The target was the bacterial ferric uptake regulation protein: METVEKLTKTLRSHGMKITPQRLMIFKILENNTSHPSAEDVYKKVKKIYPAVSFTTIYKTLETLKELGEVKELTIDEDRKHYDPNTNIHHHVICSACKKILDIFEDFSSHIQLPDFVNKDYTVTGFQISFYGTCKKCN

The starting binder was a nanobody, numbered sequentially along its chain: QVQLVESGGGLVQAGGSLRLSCAASRSLLTIIQMGWYRQAPGKQRELVADILSRGWTNYADSVKGRFTIARDNAKNTAYLQMNSLKPEDTAVYYCNAFDRRGGGQELWGQGTQVTVSS

Predicted complex (target, then binder):
């Protein structure tokens, strides 16, 4: 995700009104590594702006996704999470508490492509999702 | 195409109770957020209470301790229990929901009148 200043410029050029509530959403997402859901963002914004609607939160996050400023993570089956780091990287989720952690290790030397993929495709990347139970939930 | 049908409004004396119901025409499993707004004549519509799918609740300061929101997914229904009603609670109460289908849809009921006499 771009900086809040650059993002605000881009969104205004696409006709979005930058309200204090939307600016707070951008600040919550900037450099965020907790992979928040729409509900997580709603709870935080509601504490400062009690009049904010859930629709405003959800539509803002979906607009950011459509513009490529955040990625949707579907590693949690129960709800969408948003990742402002749009670079390809890996994740692990705890199946009990649903906490998602970033994994930045390069697995390229550990992956052997199936022969048909290696022959028939120019592979440009991969993403790994790990599933398990963290120590705190074990 | 999801419809919200409100019921349970009416006339009640101050200090009394009412229970509002909001029934969805389809399962609540895709409804992330559900709640009530109210609008008195000449005033802006205000959020009264809402509930998220995982049970987190939020109340306007004016109703905290008097109103309780709940959802029953088996009946596709949300409830607002309104206790210790005051004349200031007189308004049209609108059920509101957010459904995640179709890229997100905000849904509104038709409104139910609540009148609290002194």
């Amino acid at each position: 995700m771009e900086t809040v200043e650059k993002l605000t410029k881009t969104l205004r050029s696409h006709g979005m009104k930058i309200t204090p509530q939307r600016l707070m959403i951008f600040k919550i997402l900037e450099n965020n590594t907790s992979h928040p859901s729409a509900e997580d963002v709603y709870k935080k914004v509601k504490k400062i702006y009690p009049a904010v609607s859930f629709t405003t939160i959800y539509k803002t996050l979906e607009t950011l996704k459509e513009l490529g400023e955040v990625k949707e993570l579907t590693i949690d089956e129960d709800r969408k999470h948003y990742d402002p780091n749009t670079n390809i990287h890996h994740h692990v989720i705890c199946s009990a508490c649903k906490k998602i952690l970033d994994i930045f290790e390069d697995f390229s030397s550990h992956i052997q492509l199936p022969d048909f993929v290696n022959k028939d495709y120019t592979v440009t990347g991969f993403q790994i999702s790990f599933y398990g139970t963290c120590k705190k939930c074990n | 195409q999801v419809q919200l049908v409100e019921s349970g409004g009416g006339l009640v004396q101050a200090g009394g109770s009412l229970r509002l119901s909001c029934a969805a025409s389809r399962s609540l499993l895709t409804i992330i957020q559900m709640g009530w707004y109210r609008q008195a004549p000449g005033k802006q519509r205000e959020l009264v209470a809402d509930i998220l799918s995982r049970g987190w609740t939020n109340y306007a300061d004016s109703v905290k301790g008097r109103f309780t929101i709940a959802r029953d997914n088996a009946k596709n229904t949300a409830y607002l229990q309104m206790n210790s009603l005051k004349p200031e609670d007189t308004a049209v109460y609108y059920c509101n929901a957010f459904d995640r289908r179709g890229g997100g849809q905000e849904l509104w009921g038709q409104g139910t009148q609540v009148t609290v006499s002194s």

Every structure and outcome here was predicted by computation, and none was measured.

## Step 1: G104S

With G104S, predicted binding deteriorated sharply versus the starting design, which remained the incumbent. This CDR3 glycine had made a backbone hydrogen bond to the target's K59, whereas the serine variant could not be placed reliably on the target. Glycine allows backbone shapes that other residues resist, and the loop may have needed that freedom.

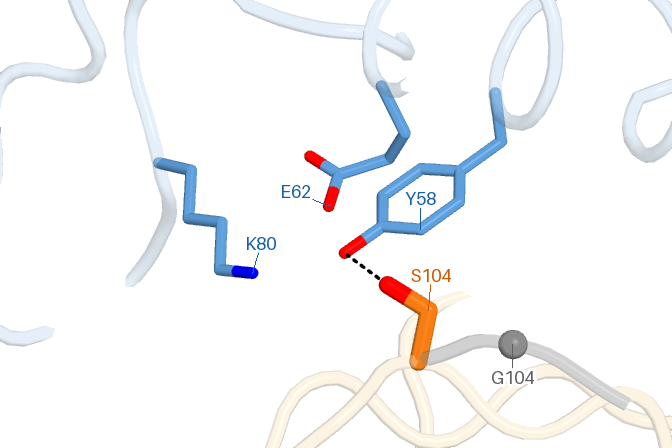
G104S near target residues Y58, E62 and K80, with the old side chain in gray, the new one in orange and the target's residues in blue. Each close-up shows one of several predicted models, with close polar atoms joined by dashes; the discussion ignores those that don't recur across predictions.

## Step 2: Q33V and E106H

Once Q33V and E106H were in the sequence, predicted affinity was much lower, and both were dropped. Q33 in CDR1 had rested against the target's F54, while E106 in CDR3 had hydrogen-bonded to the target's T55. No dependable complex emerged, so either swap, or both, could have been responsible.

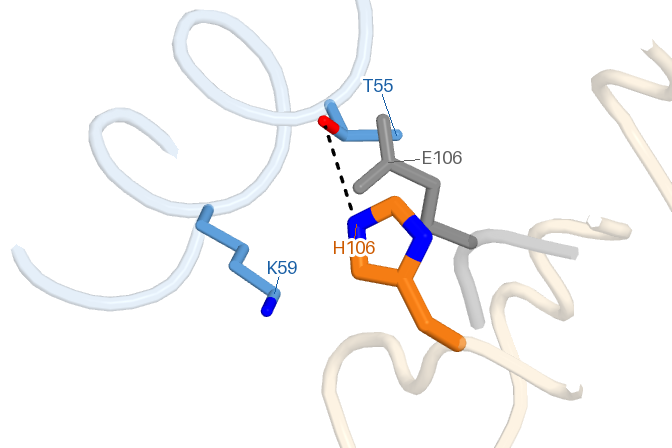
E106H beside the target's T55 and K59.

## Step 3: D50S and F98Y

D50S and F98Y rendered the modelled binder far less sticky, and neither was kept. D50 in CDR2 had hydrogen-bonded to the target's Y42, and F98 in CDR3 had nestled against the target's F54, T55 and Y58. The pair altered a polar contact and a hydrophobic one together, leaving no clear binding arrangement.

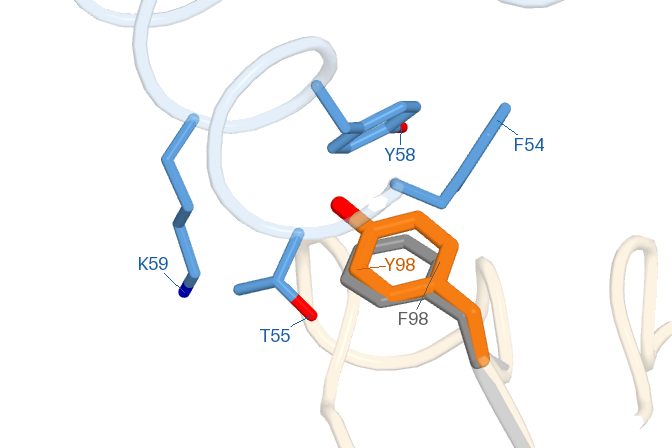
F98Y laid onto the earlier design's pose, with the target's F54, T55, Y58 and K59.

## Step 4: R100Y

With R100Y, predicted binding held roughly steady, so the incumbent stayed. The CDR3 arginine had only grazed the target's Y58 and D78. Tyrosine lay against the target's Y58 and K80 and hydrogen-bonded to the K80 backbone. The contacts alone did not explain why this closer fit brought no gain.

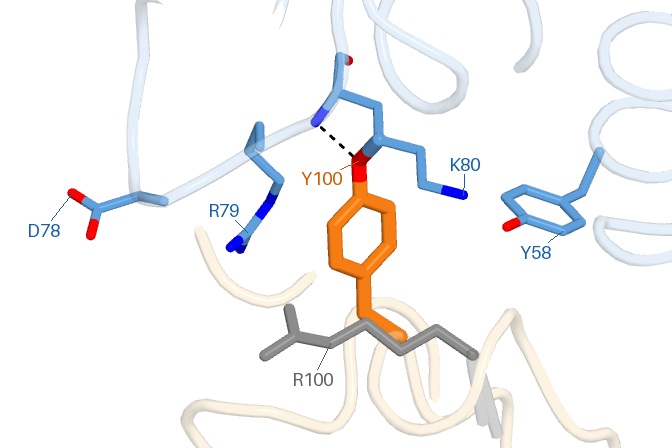
R100Y among the target's Y58, D78, R79 and K80.

## Step 5: R54L and G103M

Once R54L and G103M were in place, expected affinity was far lower, and both were discarded. R54 in CDR2 had leaned on the target's R79 despite their shared positive charge, and G103 in CDR3 had brushed the target's Y58 and K59. Removing a charge repulsion sounds helpful, but the variant had no trustworthy placement. Arginines can stack on each other, so a useful contact may have gone, or methionine may have crowded the loop.

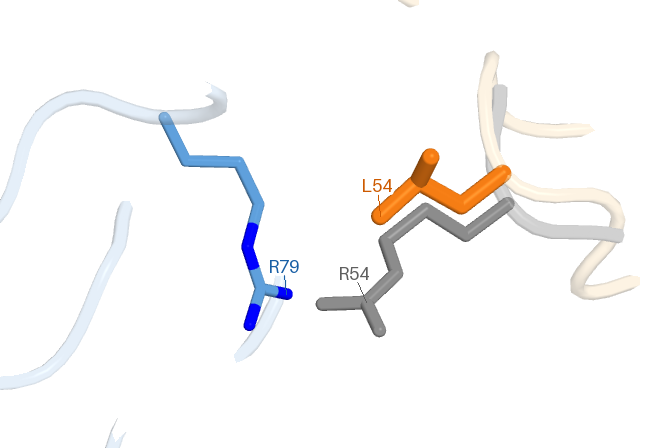
R54L next to the target's R79.

## Step 6: F98Y

F98Y alone made the binder much less sticky in the prediction, so phenylalanine stayed. Its ring had sat against the target's F54, T55 and Y58, and one added hydroxyl was enough to leave the complex unresolved. Perhaps this snug site had no room for a polar group. This swap could account for the loss in step 3, leaving the effect of D50S unknown.

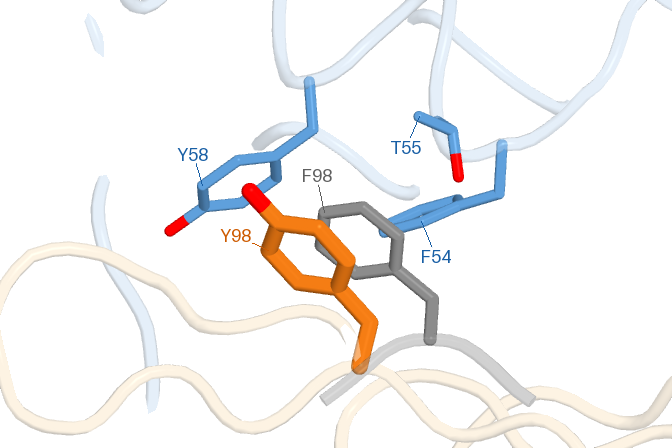
F98Y with the target's F54, T55 and Y58.

## Step 7: I32L

With I32L, predicted binding improved, and the variant became the incumbent. In CDR1, isoleucine had touched the target's E39, F54 and Y58. Leucine kept the two aromatic partners and let go of E39, which gained a hydrogen bond from the binder's S53. Moving the side chain's branch point outward may have left room for a partner better suited to that carboxylate.

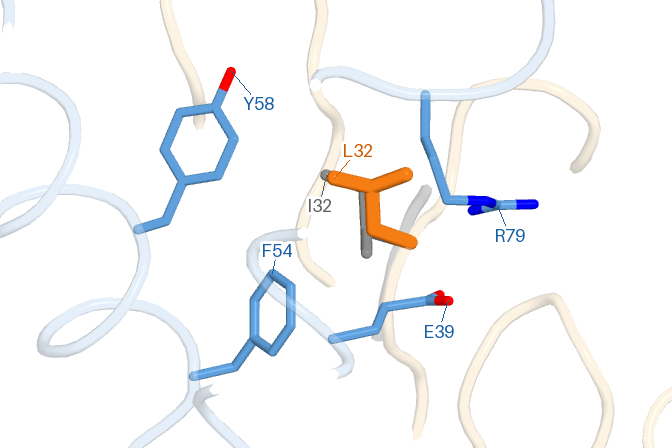
I32L near the target's E39, F54, Y58 and R79.

## Step 8: D50E and R100V

Once D50E and R100V were in the sequence, computed affinity was higher, and both were carried forward. Glutamate preserved aspartate's hydrogen bond and packing with the target's Y42 and, being one carbon longer, also reached the target's K46 to form a salt bridge. Valine settled against the target's Y58, which arginine had only skimmed.

Some packing was lost: the binder's L32, W56 and N58 parted from the target's Y58, Y42 and K46, respectively. The salt bridge was a plausible source of the gain, but neither swap was tested alone.

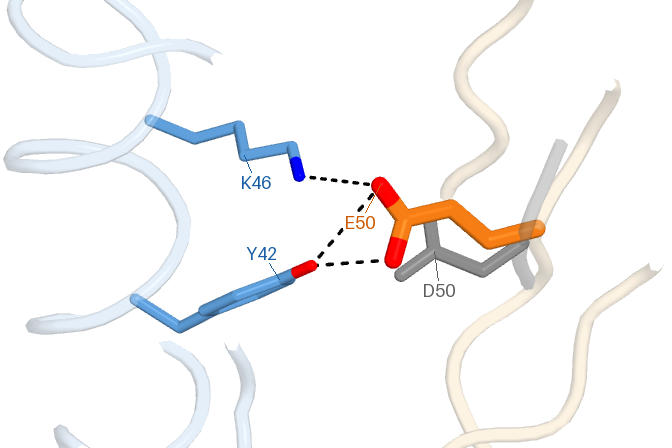
D50E beside the target's Y42 and K46.

## Step 9: V100T

V100T left the modelled binder about as sticky as the incumbent, which kept valine. Both residues rested on the target's Y58. Threonine has nearly the same shape as valine, and its hydroxyl found no hydrogen-bond partner on the target, which probably explained the tie.

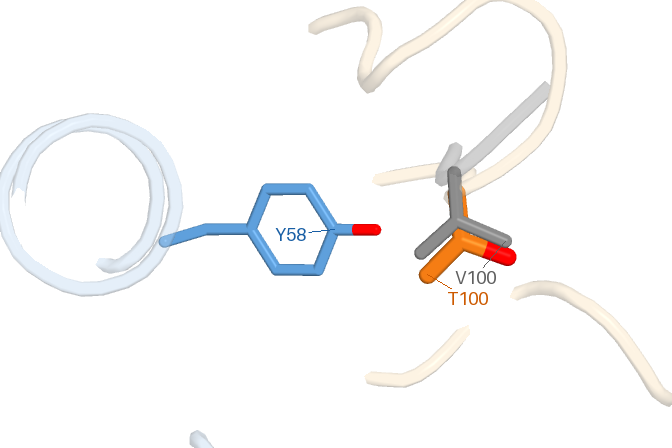
V100T next to the target's Y58.

## Step 10: L32I and L52R

With L32I and L52R, predicted binding deteriorated badly, and the incumbent stood. The binder's L32 had touched the target's F54, while L52 in CDR2 had been tucked among the target's E39, Y42, K43 and F54. The variant found no convincing orientation. Restoring isoleucine undid an earlier gain, and a long, charged arginine may have fitted poorly in leucine's place, but their effects could not be separated.

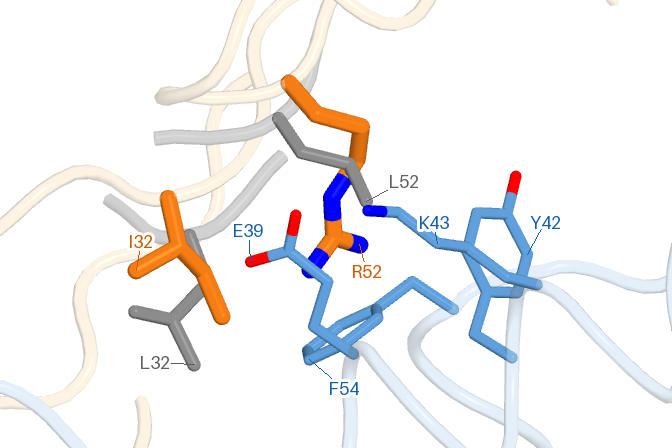
L52R and L32I with the target's E39, Y42, K43 and F54.

## Step 11: S53Y

Once S53Y was in CDR2, predicted affinity was lower, so serine stayed. It had hydrogen-bonded to the target's E39 and R79. Tyrosine made a backbone hydrogen bond to E39 but merely lay against R79. A small hydroxyl-bearing side chain seemed to suit these charged neighbors better than a bulky ring.

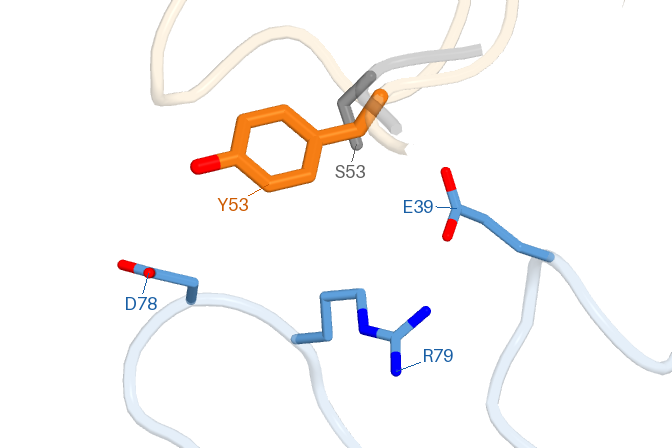
S53Y near the target's E39, D78 and R79.

## Step 12: G104L and E106D

G104L and E106D rendered the binder less sticky in the model, and neither was retained. Leucine kept the backbone hydrogen bond to the target's K59 and added packing against both it and Y58. Aspartate, like glutamate, hydrogen-bonded to the target's T55. The contacts did not explain the decline, although losing a flexible glycine or shortening the acid might have strained CDR3.

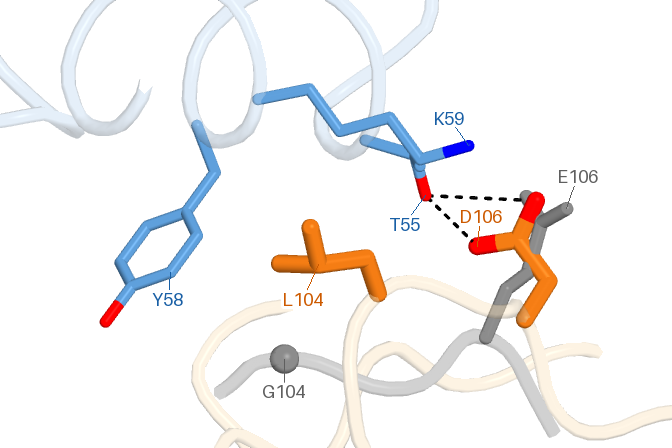
G104L and E106D beside the target's T55, Y58 and K59.

## Step 13: F98L

With F98L, predicted binding fell steeply versus the incumbent, and the swap was dropped. Leucine still touched the target's F54, T55 and Y58, but the binder shifted. Its E50 lost the packing with the target's Y42 and the salt bridge to K46, and its L52 lost contact with the target's K43. The phenyl ring apparently helped position CDR2 as well as filling its own site.

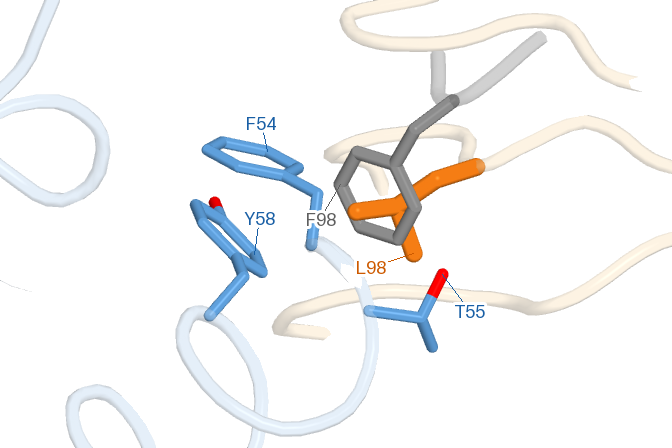
F98L among the target's F54, T55 and Y58.

## Step 14: F98L and G104H

Once F98L and G104H were both present, expected affinity was much lower, and the incumbent was unchanged. The swaps replaced the ring that sat on the target's F54, T55 and Y58 and the glycine that bonded to its K59. No reliable complex was predicted. F98L had already been costly alone, and histidine did not rescue it.

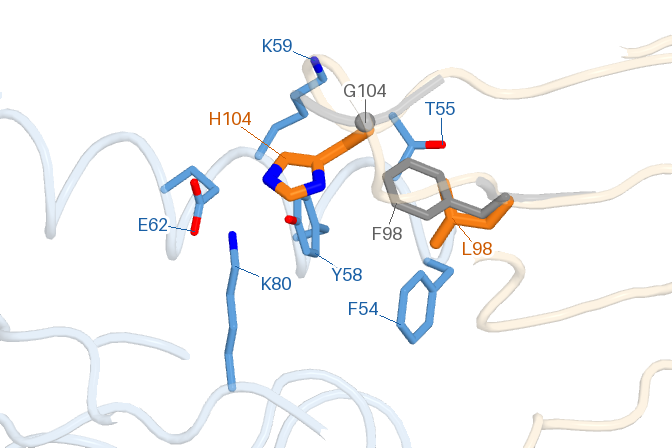
F98L and G104H laid onto the earlier design's pose, with the target's F54, T55, Y58, K59, E62 and K80.

## Step 15: F98W

F98W made the modelled binder far less sticky, and phenylalanine was kept again. Its fit against the target's F54, T55 and Y58 gave way to an uncertain placement. With larger, smaller and more polar replacements all faring poorly, this site appeared to demand a particular shape as well as a hydrophobic surface.

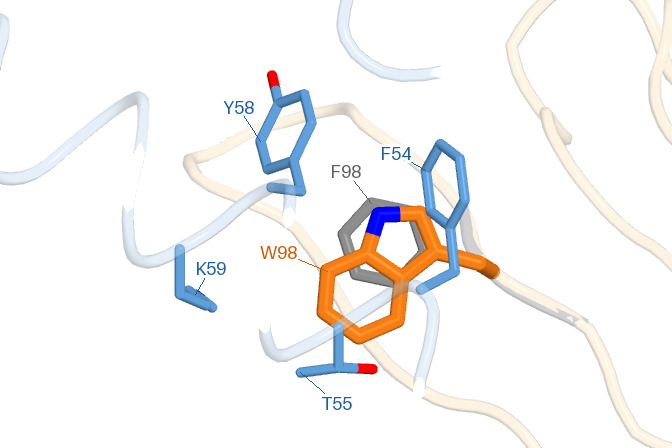
F98W laid onto the earlier design's pose, near the target's F54, T55, Y58 and K59.

## Step 16: Q33H and V100D

With Q33H and V100D, predicted binding improved, giving a new incumbent. Histidine kept glutamine's contact with the target's F54 and also reached its Y42, setting a ring against two aromatic neighbors. Aspartate still rested on the target's Y58, but now hydrogen-bonded to it and formed a salt bridge with the target's K80. The binder's L32 also regained contact with Y58. Both swaps added plausible interactions, so neither could take sole credit.

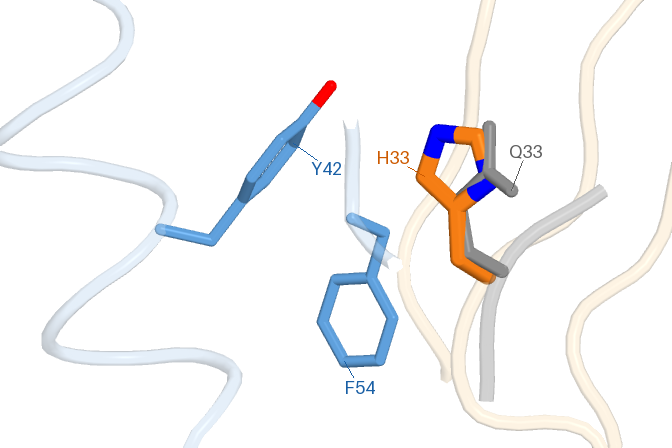
Q33H beside the target's Y42 and F54.

## Step 17: D100Y

Once D100Y was in the sequence, computed affinity was lower, and aspartate stayed. Tyrosine still lay against the target's Y58 but gave up the hydrogen bond to it and the salt bridge to K80. The binder's E106 also lost its hydrogen bond to the target's T55. Tyrosine had only matched arginine in step 4, so aspartate's polar contacts seemed to offer something a ring could not.

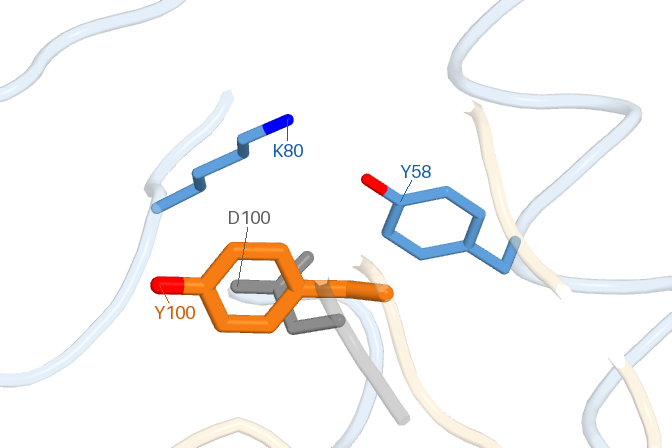
D100Y with the target's Y58 and K80.

## Step 18: L32R and G103R

L32R and G103R left the binder about equally sticky in the prediction, and neither was adopted. Leucine had touched the target's F54 and Y58. R32 instead lay against the target's E39, F54 and like-charged R79, and hydrogen-bonded to the backbone of its D78. R103 traded glycine's backbone bond to the target's K59 for a salt bridge with its E66.

Elsewhere, the binder's W56 gained packing with the target's Y42 and K46. The binder's D100 lost its salt bridge to the target's K80 and now bonded to Y58 through its backbone. The gains and losses apparently cancelled.

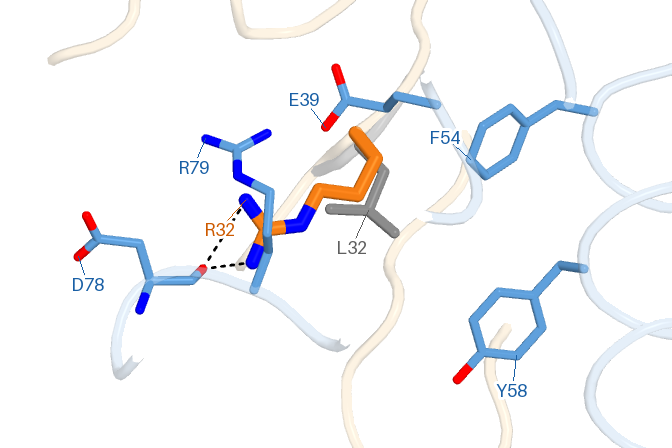
L32R among the target's E39, F54, Y58, D78 and R79.

## The resulting design

The best design came from step 16 and carried I32L, Q33H, D50E and R100D relative to the start. Its predicted binding was far better than the starting nanobody's, and its interface was modelled with confidence.

Its sequence was: QVQLVESGGGLVQAGGSLRLSCAASRSLLTILHMGWYRQAPGKQRELVAEILSRGWTNYADSVKGRFTIARDNAKNTAYLQMNSLKPEDTAVYYCNAFDDRGGGQELWGQGTQVTVSS

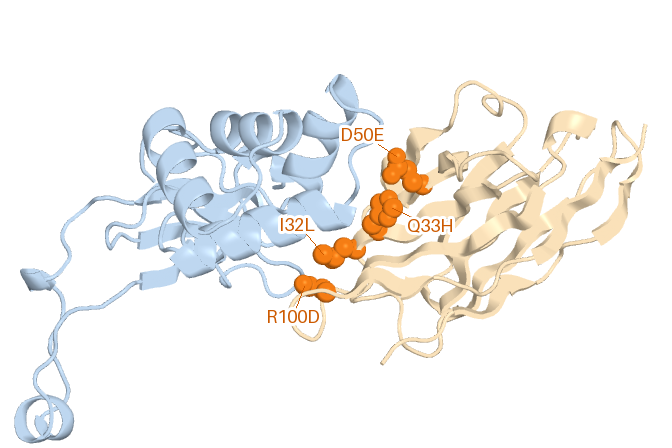
The whole final complex, with the target in pale blue, the binder in pale orange and the side chains that differ from the start as orange spheres.

## What this target wanted

The predictions favored a close hydrophobic fit around the target's F54 and Y58. The clearest requirement was phenylalanine at binder position 98, where tyrosine, leucine and tryptophan each caused a large loss. Leucine was preferred to isoleucine at binder position 32, while the binder's H33 and L52 spanned the target's F54 and Y42.

Around that patch, the favored designs paired acids with the target's lysines: the binder's E50 with K46, and its D100 with K80. Each acid also hydrogen-bonded to a target tyrosine. Small binder residues mattered too, with S53 bonding to the target's E39 and G104 offering its backbone to the target's K59.

The predictions argued against replacing the binder's F98 or G104, or putting a bulky ring at position 53. They also suggested care with its L52, R54 and E106, although those were only changed in paired swaps. Extra contacts alone did not ensure better predicted binding, and the changes that helped were modest ones that preserved the aromatic patch while adding polar partners around it.